Nanobody substitutions against a DUF4377 protein

A strand phenylalanine, touched by three binder side chains, marks this site on a DUF4377 domain-containing protein from Pseudomonadota. Every structure and outcome here is a computer's prediction, and none is a laboratory measurement.

Target sequence: MSYRLTLLALGAALLAGCASPTAPARQGPAPAMEQLQGEWKQTGAGDKGILLRIDQQRLFAKAGCNGMFGPAAIDGGKLRAERLASTLMMCPPEAMQRDAKLSRQLEAGMDVSLDGERLKLSDGKDALIFERQPQGEIKFIYVAAERKACTGVAPMQCLQVRADKSKPWELHYGEIEGFQPEPGVAYRLRIKEVKVDNPPADASSIRWILDLVVEQEVVKKP

Starting nanobody: QVQLVESGGGLVQPGGSLRLSCAASGFISLIVAIGWYRQAPGKQRELVARFSSGRTPTYADSVKGRFTISGDNAKNTVYLQMNSLKPEDTAVYYCNAKALPSPGAFDPSDYWGQGTQVTVSS

Computed backbone of the complex, before any changes:
Amino acid sequence: MSYRLTLLALGAALLAGCASPTAPARQGPAPAMEQLQGEWKQTGAGDKGILLRIDQQRLFAKAGCNGMFGPAAIDGGKLRAERLASTLMMCPPEAMQRDAKLSRQLEAGMDVSLDGERLKLSDGKDALIFERQPQGEIKFIYVAAERKACTGVAPMQCLQVRADKSKPWELHYGEIEGFQPEPGVAYRLRIKEVKVDNPPADASSIRWILDLVVEQEVVKKP
Amino acid sequence: QVQLVESGGGLVQPGGSLRLSCAASGFISLIVAIGWYRQAPGKQRELVARFSSGRTPTYADSVKGRFTISGDNAKNTVYLQMNSLKPEDTAVYYCNAKALPSPGAFDPSDYWGQGTQVTVSS
């Protein structure tokens, strides 16, 4: 009894413990452009991380100084951009070199894989890992040139916002993420409104994230 | 937004020279192309010279070898040096910038200056 149980347990444990070595994770079929739609931020690079946006068959990227953009597609499991255009800023050489490197990588084509909300681009030398940025409802708002004193939990300075020019200004008791307004400048913004599941007791149930500065205007003080 | 202010136009004799200036302000970091167009009376507006992402200037055939576009990044200013001027160069010269509305956008908008008159006549 004990010997047979020991042998069966050892044999079963060895067979079970000899389950196939981890084979290379099977990558599914290469993703389609439809699965890459949205905004992506490179992980682990902080403020210097690559920003990537894909909209239909178009790609925008920024690695250092200038934004670059153009047609893009997935062909043979590679994300490839076609003849990227760029903005025209002159920056320190290091930042310009990051832009040039990324432009060459994307135009040459990078192996693409998607694992949930993580996007990987690789060319055999570099691997660029991205996280999908939050999805939300797109809204347009106006932001006044000056904040206004207001009282939340404590005295504070609120942004003044409105949905259109015919409406009165309303106080916004929070930040717009990614938006750093200059005093004396009025804005029209496209924002992403993200609902917060189970917010902390005294926190907002929504987040406003800057998507696009549509217009801005320097407003003279009276 | 991007604001453009031209200067340097005037009256000049055939064979003369002028230098136009275009000072850019606002969200200049979103500019993807900047240059000069002109419009003669009764004619359509036409490209004269432009910088774009390749940074190699593009010129209209009618001005190649006579006109030079250049820039001064410290002043956010683009210049058009016009040499060997001819009567057919008489036009209003406009600075134009194509600029993205924001980072991550794809469809540049056009921004125009007020124009500066160039007249080439005896």

Numbering is sequential along each chain, without antibody conventions. The phenylalanine is target F69, met by binder V32, L100 and F106. The binder's CDR1 and CDR2 lie along the target loop from A85 to M90, while CDR3 covers neighbouring strands. All substitutions are in the binder, and each variant is compared with the parent, the best design so far.

Problem: What do I31V in CDR1 and S102Y and F106Y in CDR3 do?

Solution: The modelled interface deteriorates sharply. V31 keeps the backbone hydrogen bond to target L88, and the previously free position 102 only grazes target R190. Y106 still rests on target D55, R58, L59 and F60 but loses F69. Its hydroxyl may suit this partly hydrophobic patch poorly.

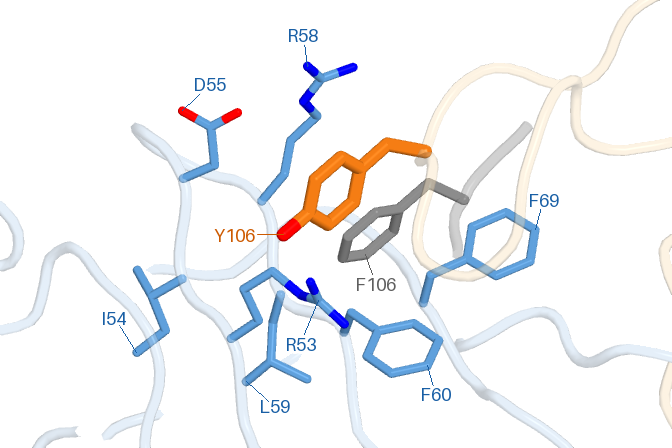
F106Y near target R58, F60 and F69, with the old side chain gray, the new one orange and target residues blue. In every panel, a dashed line is a polar contact in that particular model; the text counts only contacts that most of the models share.

Problem: How does the parent respond to F27L (CDR1), R55S (CDR2) and S102D (CDR3)?

Solution: Its modelled interface deteriorates. Binder R55 hydrogen-bonds to the backbone of target L88 and M89, whereas the short serine makes no lasting contact. Binder F106 also loses target F69. These losses may outweigh D102's new salt bridge to target R190, and L27 only skims the target.

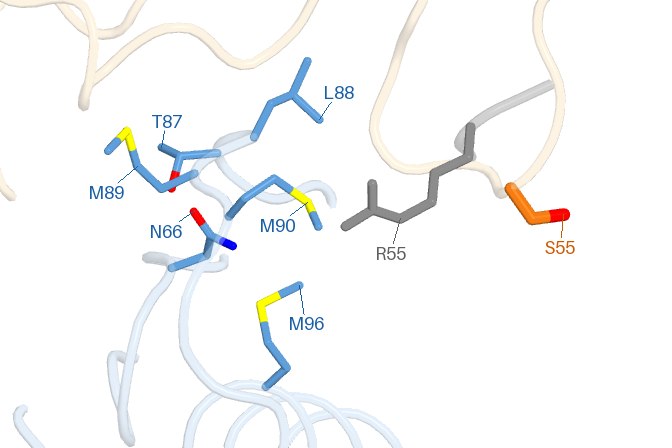
R55S beside target L88, M89 and M90.

Problem: What follows from L30F (CDR1), S53N (CDR2) and F106Y?

Solution: The deterioration is severe, and the model cannot place the binder reliably. In the parent, L30 brushes target T87 and S53 sits against target A85 and S86. All three replacements are larger, so crowding is possible.

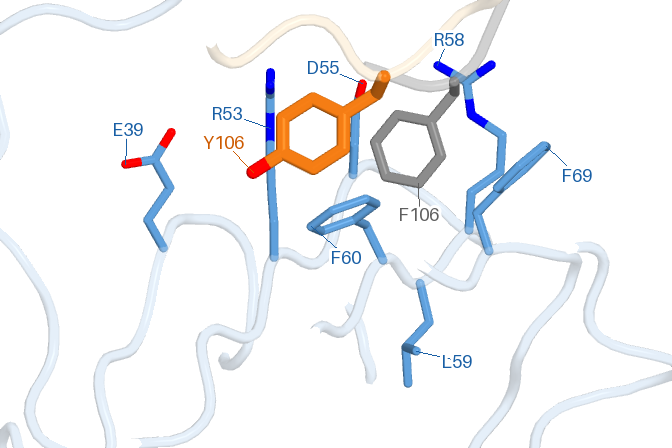
F106Y, overlaid on the parent's pose, near target F60 and F69.

Problem: Suppose F27Q and L30K in CDR1 accompany A105Q in CDR3. What happens?

Solution: The modelled interface deteriorates greatly, leaving its arrangement uncertain. Three nonpolar residues become polar, but the originals touch the target lightly at most, so their contacts do not explain the result.

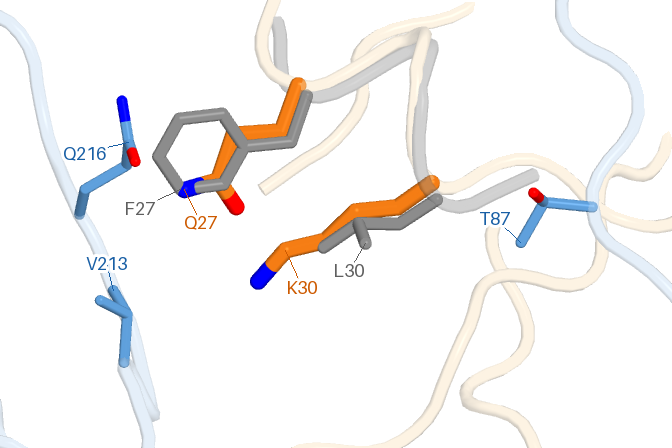
F27Q and L30K, overlaid on the parent's pose, with target T87, V213 and Q216.

Problem: What about F27L and V32L in CDR1, with L100V in CDR3?

Solution: A steep deterioration follows, with no dependable placement. The parent's V32 nestles against target F69, S86 and T87, and L100 also meets F69. Lengthening one and shortening the other preserves hydrophobicity but may spoil the fit around that ring.

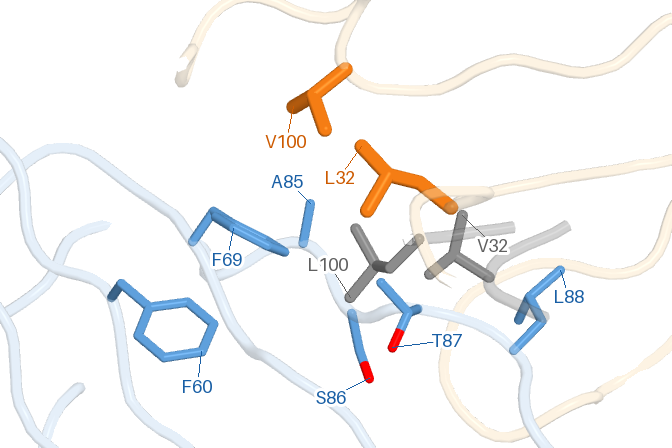
V32L and L100V near target F69, S86 and T87.

Problem: How does a variant with I28N (CDR1), R55Y (CDR2) and P108V (CDR3) fare?

Solution: The modelled interface deteriorates badly, and no clear pose emerges. Tyrosine probably cannot reproduce the arginine's hydrogen bonds to the target loop. The parent's I28 and P108 only brush target M89 and F69, respectively.

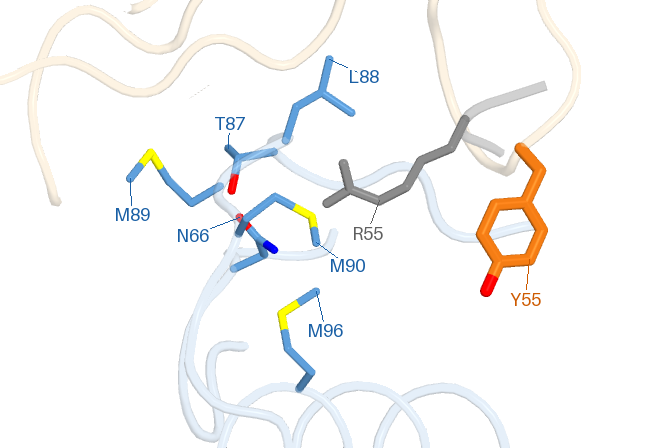
R55Y, overlaid on the parent's pose, beside target L88 and M89.

Problem: What is the effect of V32L, S53Q and S102L, one in each CDR?

Solution: It is a large deterioration, with the binder's position unresolved. Binder V32 and S53 both touch target S86, so enlarging them could push the target loop away. The parent's S102 has no stable contact to lose.

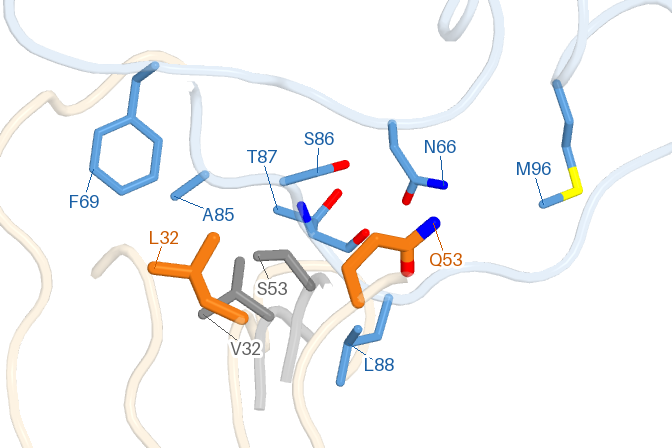
V32L and S53Q near target F69, A85 and S86.

Problem: What comes of F27Y, S53D and S102G?

Solution: The modelled interface deteriorates heavily and has no trustworthy pose. Of the three original residues, only S53 steadily touches the target. A carboxylate pressed against target A85 and S86 may lose water without finding a partner.

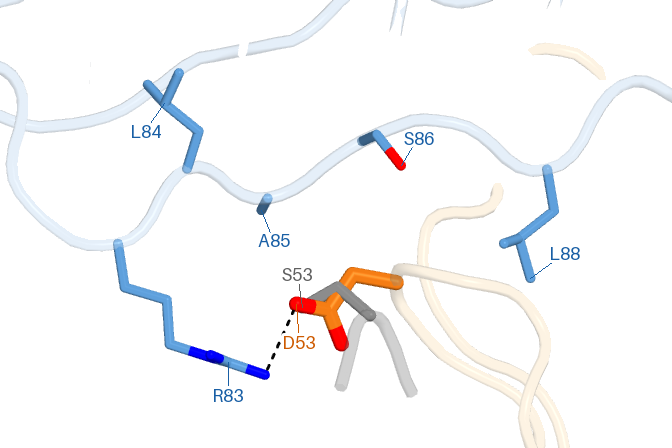
S53D beside target A85 and S86.

Problem: Where do I28F in CDR1 and G104D and P108L in CDR3 lead?

Solution: They bring a marked deterioration, and the model settles on no reliable arrangement. The parent's G104 backbone hydrogen-bonds to target R53. Aspartate might seem a natural partner for that arginine, but could disturb the close approach. The other two substitutions enlarge lightly contacting residues.

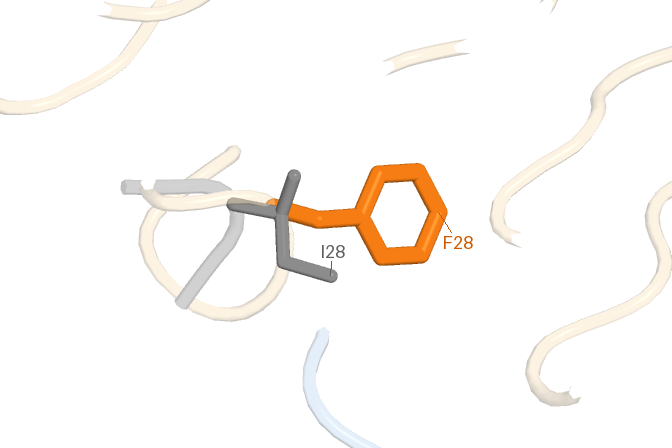
I28F, overlaid on the parent's pose, with no target residue close enough to draw.

Problem: What changes with S29H and I31Q in CDR1 and S53T in CDR2?

Solution: The modelled interface deteriorates drastically, leaving the pose in doubt. All three original residues touch the target loop: S29 at M89, I31 through a backbone bond to L88, and S53 at A85 and S86. Even threonine may be too bulky at 53, though this variant cannot establish that.

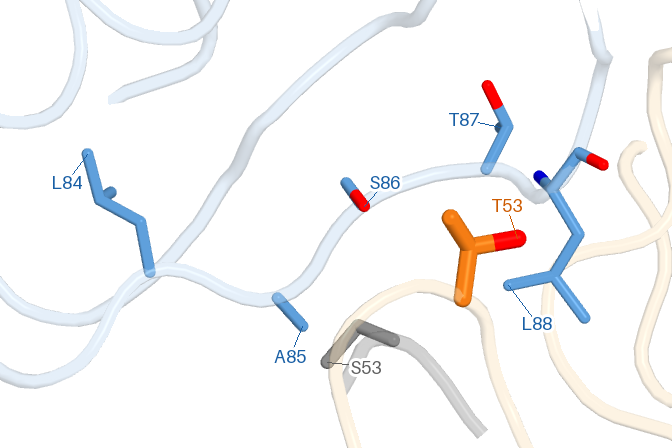
S53T, overlaid on the parent's pose, beside target A85 and S86.

Problem: What do S29D, G54R and G104S, one in each CDR, produce?

Solution: The modelled interface improves, and this variant becomes the parent. D29 keeps the contact with target M89, adds L212 and forms a salt bridge with R190, a plausible source of the gain. R54 finds no steady partner, and S104 only grazes target R53, where glycine made a backbone bond. Binder F27 gains target I138 and R190, while binder F106 loses target F69.

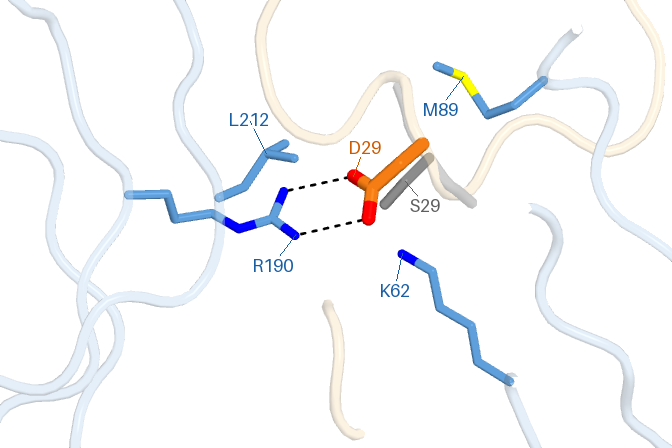
S29D near target M89, R190 and L212, with the old binder overlaid on the new pose.

Problem: How do P101T, S102R and A105G, all in CDR3, affect this parent?

Solution: They improve the modelled interface and are carried forward. Unlike serine, R102 reaches target E39 to form a salt bridge, which may outweigh its closeness to the positive target R53. G105, like the alanine, touches only lightly, and position 101 stays free. Binder F27 loses its recent contacts.

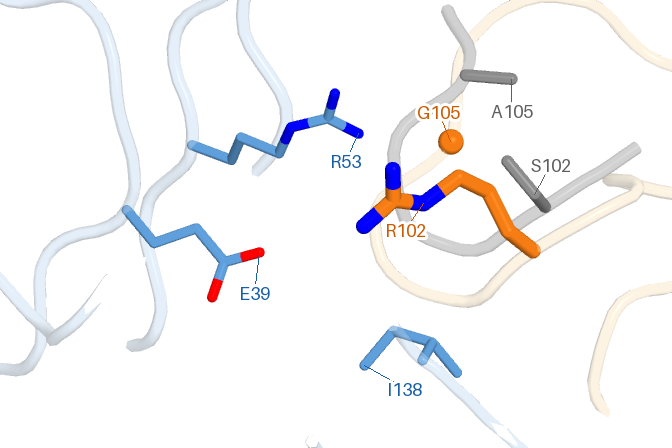
S102R and A105G with target E39, R53 and I138.

Problem: What results from K98A, S104A and P108T in CDR3?

Solution: An improvement in the modelled interface makes this the new parent. By now S104 has a backbone bond to target R53 and rests on F60. Alanine keeps both, suggesting the hydroxyl is dispensable. T108 gives up proline's contact with target F69, and position 98 remains unengaged. Binder S53 gains a hydrogen bond to the target S86 backbone, but no single substitution can be credited.

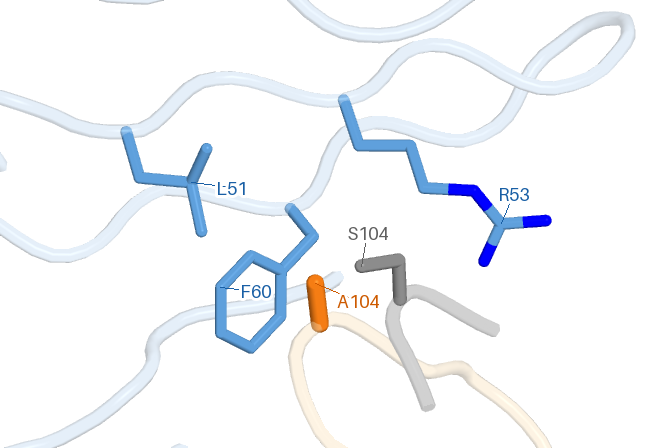
S104A beside target L51, R53 and F60.

Problem: What happens with I28A and L30G in CDR1 and L100R in CDR3?

Solution: The modelled interface deteriorates sharply. A28 loses isoleucine's hold on target M89, G30 still only brushes T87, and R100 trades target F69 for F60. The binder shifts, with D29 leaving target M89 and V32 leaving T87. Losing two hydrophobic supports probably outweighs a new salt bridge between binder R54 and target E107.

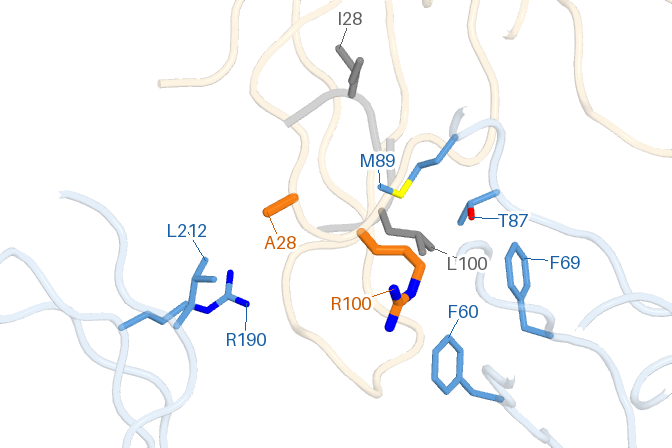
L100R and I28A with target F60, F69 and M89.

The best design is the variant that introduces K98A, S104A and P108T. It also carries S29D, G54R, P101T, S102R and A105G, and its confidently modelled interface is far better than the start's.

Final nanobody: QVQLVESGGGLVQPGGSLRLSCAASGFIDLIVAIGWYRQAPGKQRELVARFSSRRTPTYADSVKGRFTISGDNAKNTVYLQMNSLKPEDTAVYYCNAAALTRPAGFDTSDYWGQGTQVTVSS

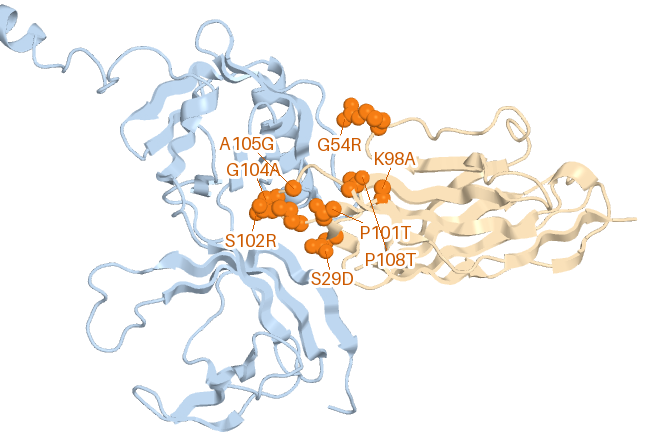
The final complex, with the target pale blue, the binder pale orange and side chains that differ from the start as orange spheres.

Because substitutions come in threes, preferences at individual positions remain inferences. The predictions favor hydrophobic binder residues V32, L100 and F106 around target F69, with F106 also covering R58, L59 and F60. Along the target loop, they favor binder I28 and D29 against M89, a backbone bond from I31 to L88, and a small serine at 53 against S86. Binder R55 is worth retaining, although its early contacts are absent from the final interface.

On the strands, the predictions favor a small, uncharged binder residue at 104, with its backbone bonded to target R53, and salt bridges from binder R102 to target E39 and from binder D107 to target R58. They weigh against enlarging binder positions 32 or 53, putting tyrosine at 106, and shortening or charging L100.